Shaping a minibinder against a DUF7126 family protein

This site on a DUF7126 family protein poses a mixed chemical problem. Its strands offer backbone groups that need hydrogen-bond partners and aliphatic side chains that need cover from water, while the surrounding loops and helices mix polar and nonpolar groups.

Target sequence: FERFCNVVGVTPDNVTEALEERGADVAHADGTANRPALEEAGIVDADLLVVTDAGLATAITVANDLNPDLRVVIYAHDSVPEAFKGQAGHIIDPELLGSETLAEELV

Starting minibinder: MKIIILSYENLDVEKVTDEDIIDNKEYHLEVLLRKIDEFSEEEIKQYLEQLAYQFKKILELKAQ

Computed backbone of the complex, before any changes:
Amino acid sequence: FERFCNVVGVTPDNVTEALEERGADVAHADGTANRPALEEAGIVDADLLVVTDAGLATAITVANDLNPDLRVVIYAHDSVPEAFKGQAGHIIDPELLGSETLAEELV
Amino acid sequence: MKIIILSYENLDVEKVTDEDIIDNKEYHLEVLLRKIDEFSEEEIKQYLEQLAYQFKKILELKAQ
């Protein structure tokens, strides 16, 4: 079943459901990724940040500034610049790993 | 476990003012400056290019 995820892109919406099914408390941050949006979503107390768009990569640096213990996973179709790869714990291609398998690894 | 998902799909363009965009840009630059000794010249360039791309994307979404 995981091979079909490599052929058909996995949407970020399925990530939320898979995580919640495993008991995670999931909140969504506004795509501006500004400080108020991250704080309102609860980044300061969060365990994990999942970024689903490579264009939001600078938010990783900002999120780590707000919460130095935060784990970061990039779960996006596009590549991210090298500067941000060292800041994320995992970089995962949705075409290679489906949202249910991702949730098994994270939760 | 508390998990935050960050996606452009959650962007609320009606709540984002021009001042919010400027303040966000300034904050991202402040964070870069605090960490600047940790970044190579190429990494600083990549950070700045990505930040410009992010703000261009937000402005495009607001214009829709």

Every structure and outcome here is computed, and none has been confirmed by experiment. The binder's first strand pairs with target residues Asp25 to Ala29 on one side and Asp47 to Thr52 on the other. A loop follows, then two helices that lie against the target around Thr58, Asp65 and Phe84.

Trial 1. The H28N/V31L variant's predicted affinity for the target is maintained. In the binder's first helix, Asn28 gives up histidine's hydrogen bond to target Thr58 and most of its packing, while Leu31 adds target Val62 to contacts with Thr61 and Asp65. The loss and gain may cancel, and the starting design stays.

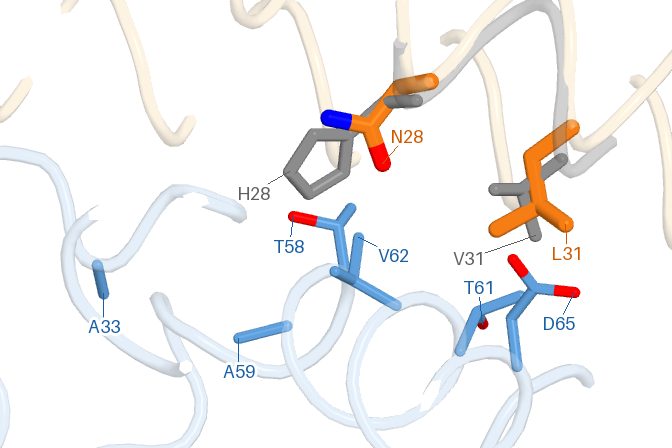
H28N/V31L near target Thr58, Val62 and Asp65, with old side chains gray, new ones orange and target residues blue. Here and below, any dashes link polar atoms that lie close in one sampled model; only those that persist from model to model count as bonds in the text.

Trial 2. The L6I/L11Q variant is predicted to lose affinity. Strand residue Leu6 rests against target Ala29, Ala33 and Leu56, and loop residue Leu11 against Gly31 and Thr32. The variant cannot be placed reliably, so a poorly fitting branch at position 6 and lost nonpolar cover at 11 are only possible explanations.

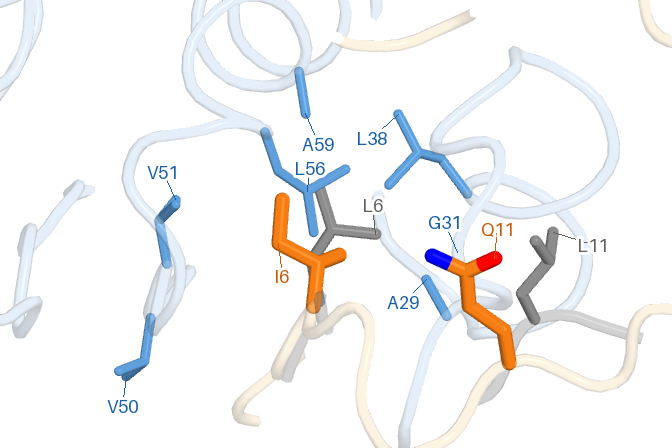
L6I/L11Q near target Ala29, Gly31 and Leu56.

Trial 3. Predicted binding with Y27R/Y47N worsens. Tyr27, in the first helix, touches target Arg35 and Val62 and hydrogen-bonds to Asp65. Tyr47, in the second, covers target Thr58, Thr61 and Phe84. The new contacts are uncertain, but removing both rings probably costs packing, and arginine could repel Arg35.

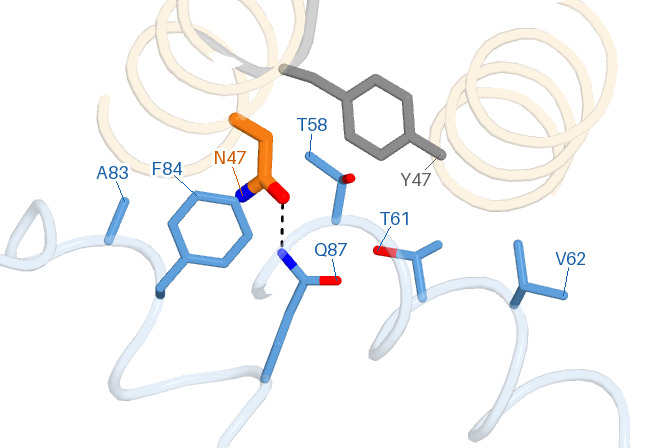
Y47N near target Thr58, Thr61 and Phe84.

Trial 4. The E9P/L11F variant is expected to bind the target worse. In the binder's loop, Glu9 only grazes target Pro12, while Leu11 meets Gly31 and Thr32. No dependable arrangement emerges afterward. Proline may restrict the loop, or phenylalanine may be too bulky.

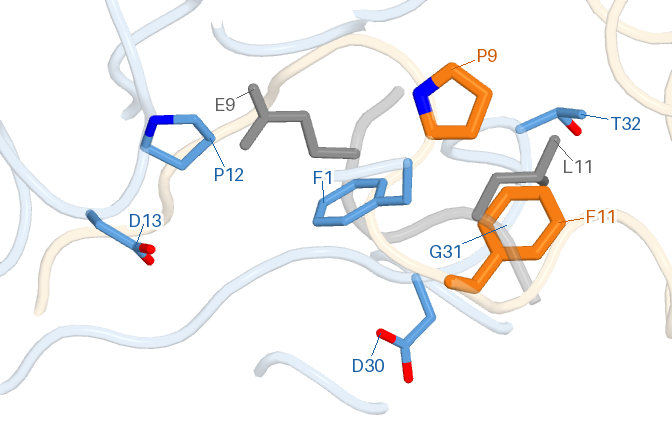
E9P/L11F near target Pro12, Gly31 and Thr32.

Trial 5. The I3W/I5K form is predicted to perform worse than the best design so far. On the binder's strand, Ile3 contacts target Leu19, Ala24 and Leu48, and Ile5 contacts Val15, Thr16, Val26 and His28. A large ring or a charge plausibly suits this largely nonpolar surface poorly, though the variant's placement is unresolved.

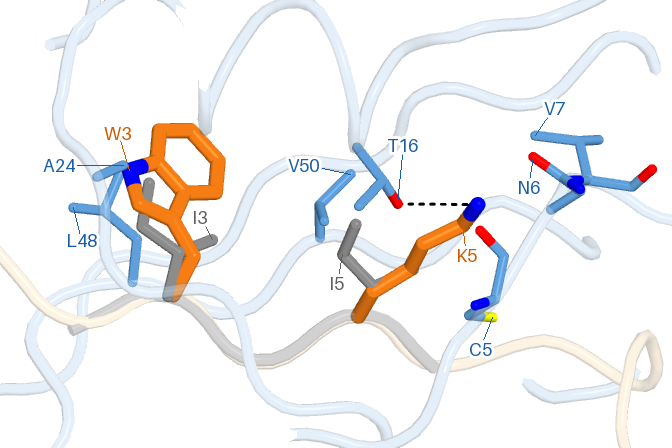
I3W/I5K near target Thr16, Ala24 and Leu48.

Trial 6. The N10D/I36P variant's predicted affinity increases. Loop residue Asp10 keeps asparagine's hydrogen bond and packing with target His28 and adds a backbone hydrogen bond to Gly31. A carboxylate may partner histidine better. Binder position 36 makes no lasting contact before or after, but proline could stiffen its loop. Either substitution may help, and both are carried forward.

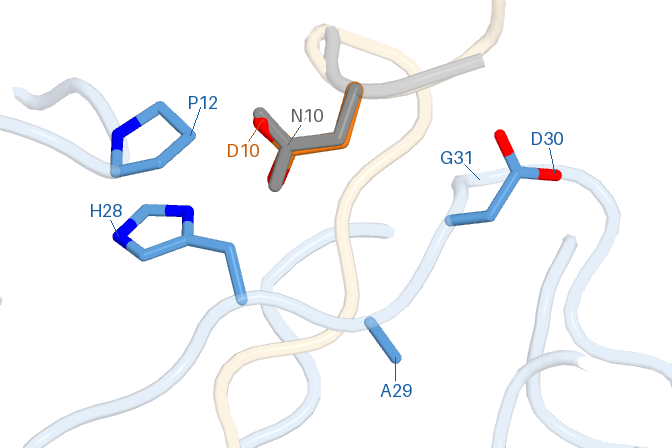
N10D near target His28 and Gly31.

Trial 7. The L6F/L51M variant loses a great deal of predicted affinity. Binder Leu6 sits among target Ala33, Leu38, Val51 and Leu56, and Leu51, in the second helix, touches Thr58. The new complex is poorly defined. Phenylalanine may crowd the paired strand, although methionine could also contribute.

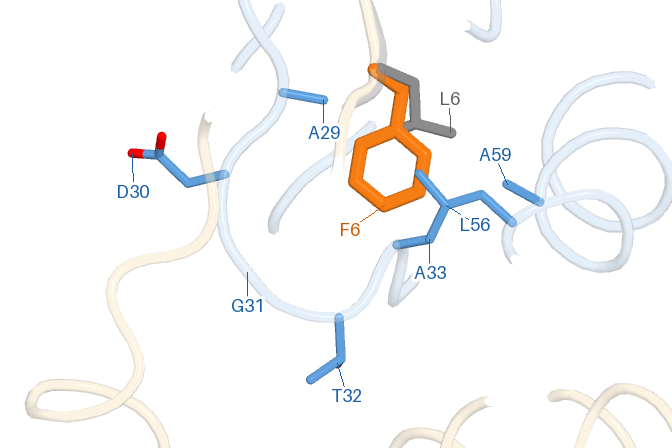
L6F near target Ala29, Ala33 and Leu56.

Trial 8. Modelled binding with N24T/R34F worsens sharply. In the first helix, Asn24 lies against target Asn34, and Arg34 forms a salt bridge with target Asp65. Phenylalanine cannot preserve that charge pairing, a plausible cause, but the substitutions come together and their contacts cannot be assigned.

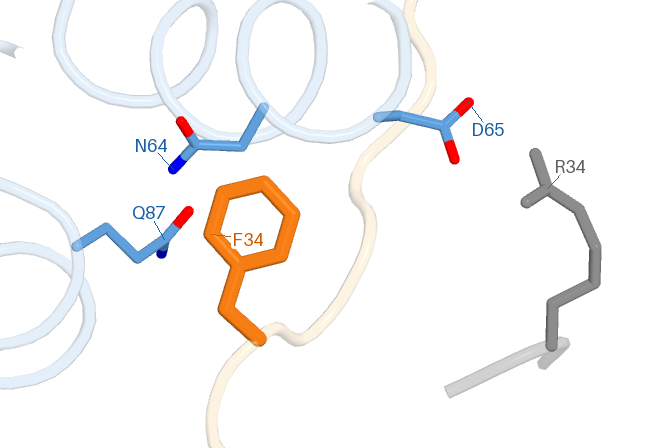
R34F laid onto the earlier design's pose, near target Asn64, Asp65 and Gln87.

Trial 9. The S7L/L11Q variant is expected to bind far worse. Ser7, just past the binder's strand, hydrogen-bonds to target Thr52 and Asp53, and leucine has no hydroxyl to offer them. Gln11 again puts an amide where leucine meets target Gly31 and Thr32. Either could matter, and the variant finds no convincing fit.

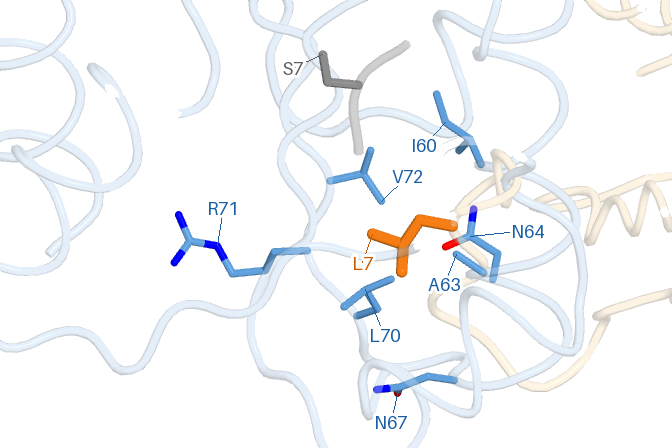
S7L laid onto the earlier design's pose, with target Ile60, Ala63 and Asn64.

Trial 10. The I5A/L6S form is predicted to perform far worse than the best design so far. Binder Ile5 contacts target Val26, His28 and Val50, while Leu6 reaches Ala33, Leu38, Val51 and Leu56. Shrinking both probably strips away the packing that supports strand pairing, though the resulting geometry is uncertain.

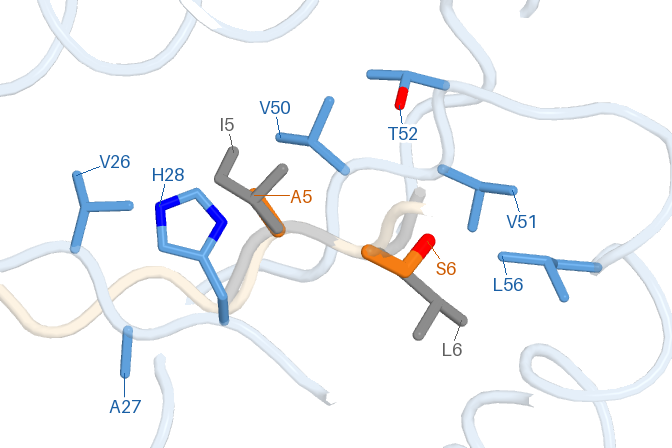
I5A/L6S near target Val26, Val50 and Leu56.

Trial 11. The D10N/L11V variant's predicted affinity decreases steeply, and its position on the target is unclear. It removes the carboxylate beside target His28 and shortens the side chain against Gly31 and Thr32. The starting design docks with Asn10, which casts suspicion on Val11 without isolating it.

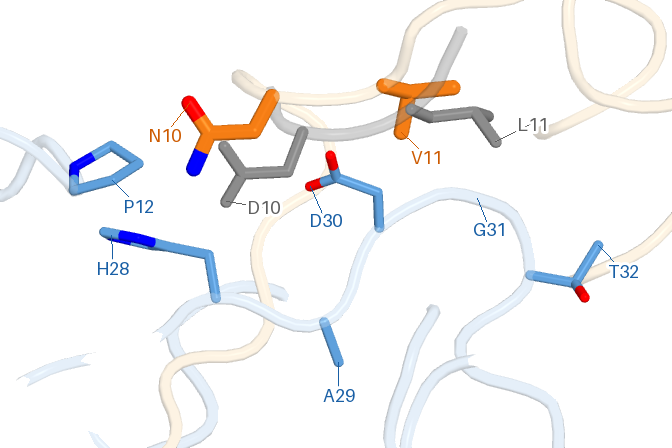
D10N/L11V near target His28, Gly31 and Thr32.

Trial 12. The S7Y/D10Y variant loses predicted affinity. Binder Tyr7 still touches target Pro12 but drops serine's hydrogen bonds to Thr52 and Asp53. Tyr10 stays against target His28 and bonds to Asp13, yet forfeits the bonds to His28 and Gly31. Small polar residues seem to suit these loop positions better than rings.

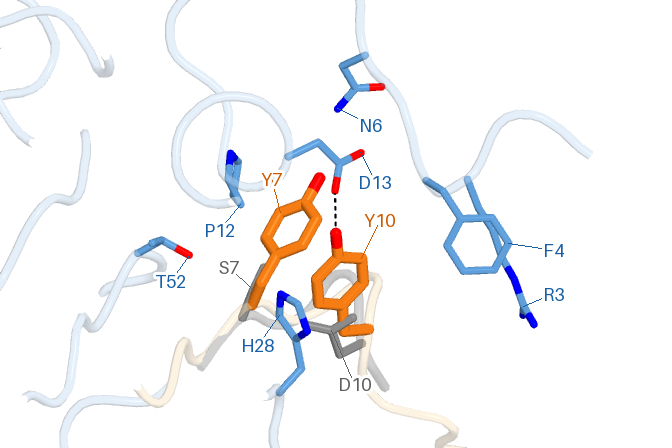
S7Y/D10Y near target Pro12, Asp13, His28 and Thr52.

Trial 13. Predicted binding with M1P/K25I improves. At the binder's tip, Pro1 keeps methionine's backbone bond to target Asp25 and its contacts with Asp47 and Val107, trading Leu106 for Ala24. Its ring may steady the entry to the strand. Position 25, in the first helix, has no persistent target contact in either form, so contacts cannot explain any part it plays. Both substitutions are kept.

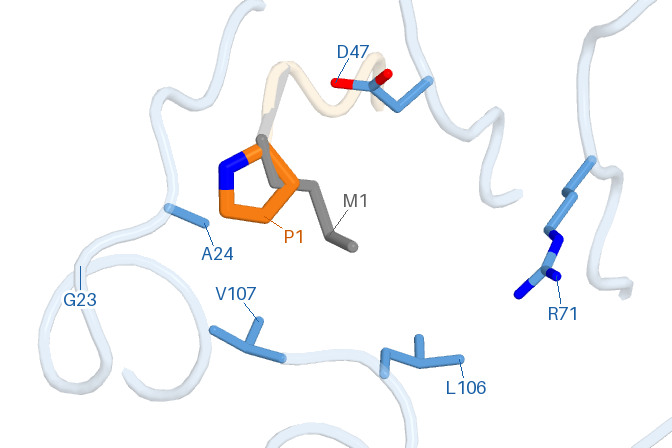
M1P near target Ala24, Asp47 and Val107.

Trial 14. The Y47W/Q50N variant is expected to bind worse. In the second helix, Trp47 reaches target Thr58 and Thr61 as well as Phe84, tyrosine's partner in the best design so far. The shorter Asn50 exchanges glutamine's hydrogen bonds to the target backbone at Ala54 and Gly55 for bonding at Thr58. Binder Lys35 also loses a salt bridge to target Asp65. These polar losses may outweigh the added packing.

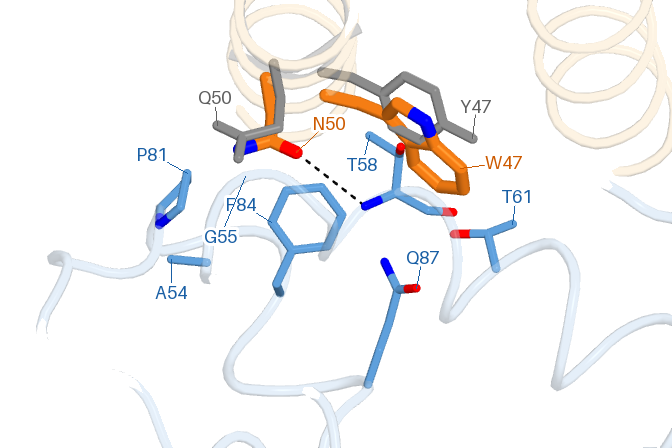
Y47W/Q50N near target Ala54, Gly55, Thr58 and Phe84.

Trial 15. The D10N/N24T form is predicted to perform worse than the best design so far. Binder Thr24 stays against target Asn34 and gains a hydrogen bond to Thr32. Asn10 touches target Pro12 and His28 but lacks aspartate's bonds to His28 and Gly31. This fits a preference for Asp10, though threonine's share is unknown.

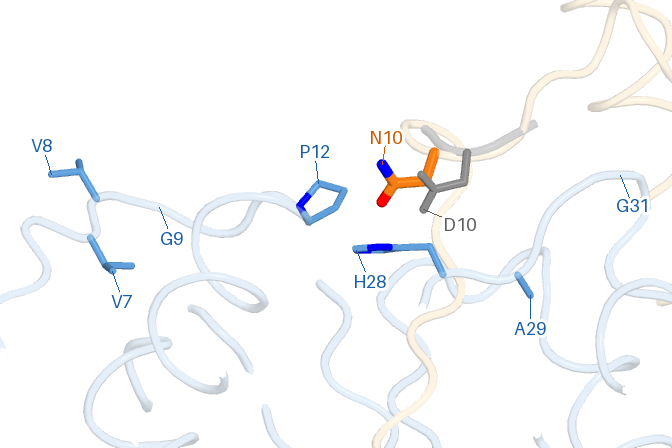
D10N near target Pro12, His28 and Gly31.

Trial 16. The L6G/S7M variant's computed affinity decreases greatly, leaving no trustworthy docked structure. Glycine removes the side chain lying against target Ala33, Val51 and Leu56 and may loosen the strand. Methionine removes the hydroxyl beside target Thr52 and Asp53, so packing and hydrogen bonding probably suffer together.

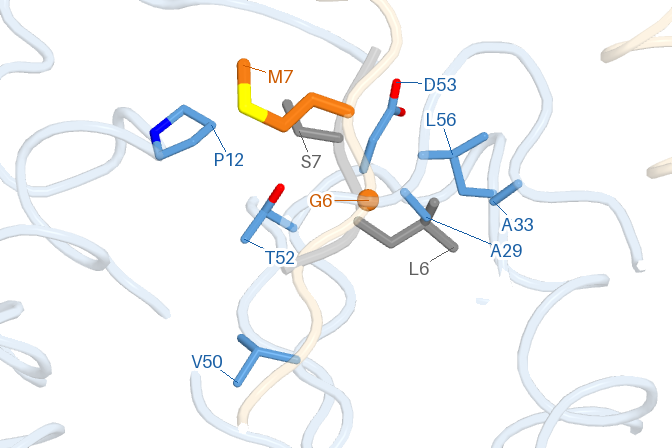
L6G/S7M near target Ala33, Thr52, Asp53 and Leu56.

Trial 17. The V13P/V31I variant gains predicted affinity. In the first helix, Val31 touches only target Thr61 at this stage, whereas the longer Ile31 also reaches Val62 and Asp65. Binder position 13 has no stable contact either way, but proline may brace its loop. Leu31 makes similar contacts in trial 1 without a net gain, so isoleucine cannot take sole credit. Both substitutions are carried forward.

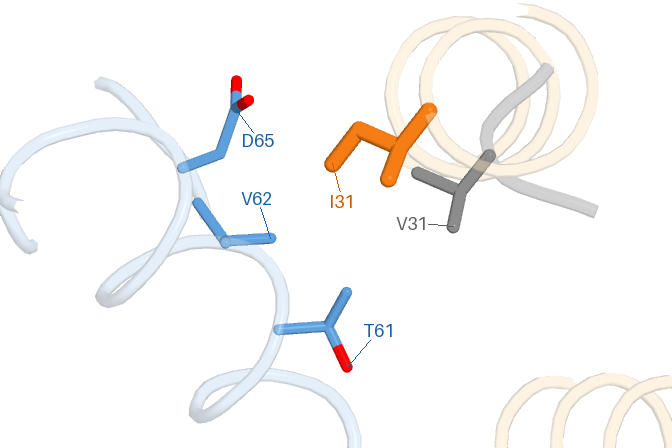
V31I near target Thr61, Val62 and Asp65.

Trial 18. Predicted binding with Y8R/D20N worsens greatly. Loop residue Tyr8 lies across target Asp53, Gly55 and Leu56, with hydrogen bonds to Asp53 and Gly55. Arg8 retains only packing on Asp53, and binder Ser7 loses its bond to that residue. Position 20, in the first helix, merely brushes the target in both forms, making the lost tyrosine the likelier cause.

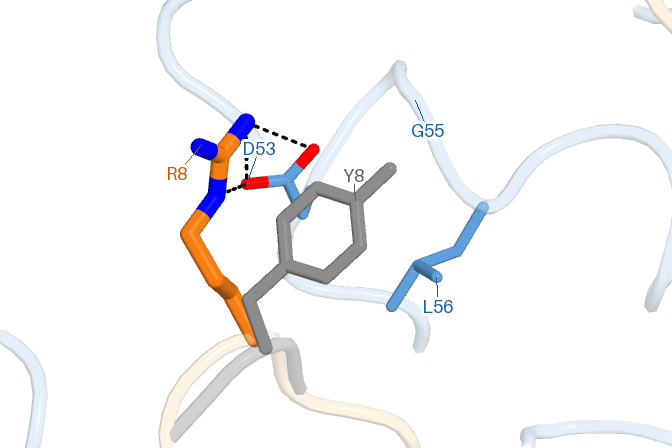
Y8R near target Asp53, Gly55 and Leu56.

The best design overall comes from trial 17. It carries M1P/N10D/V13P/K25I/V31I/I36P and is predicted to bind far better than the starting design, with a confidently modelled interface.

Final sequence: PKIIILSYEDLDPEKVTDEDIIDNIEYHLEILLRKPDEFSEEEIKQYLEQLAYQFKKILELKAQ

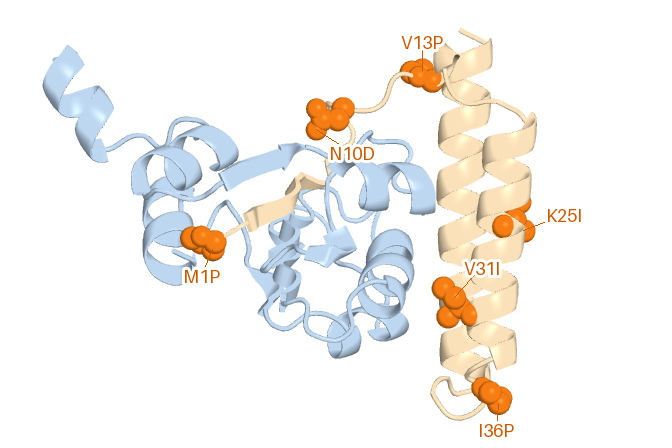
The final complex, with the target pale blue, the binder pale orange and side chains that differ from the start as orange spheres.

The predictions favor a binder strand that pairs with the target along both edges and carries aliphatic side chains at Ile3, Ile5 and Leu6. In the following loop, they favor a small hydroxyl at Ser7 for target Thr52 and Asp53, an aromatic Tyr8 over Gly55 and Leu56, a carboxylate at Asp10 beside target His28, and leucine at 11. In the helices, the favored design keeps Tyr27 and Ile31 against target Val62, Arg34 and Lys35 paired with Asp65, Tyr47 on Phe84, and Gln50 reaching the backbone of Ala54.

Prolines at binder positions 1, 13 and 36 accompany the predicted gains, whereas proline at 9 accompanies a loss. Because substitutions come in pairs, individual preferences remain inferences. Overall, the predictions argue against resizing the strand's aliphatic side chains or making them polar, adding bulk at 7 or 10, replacing Tyr8 or Leu11, and removing positive charge near target Asp65.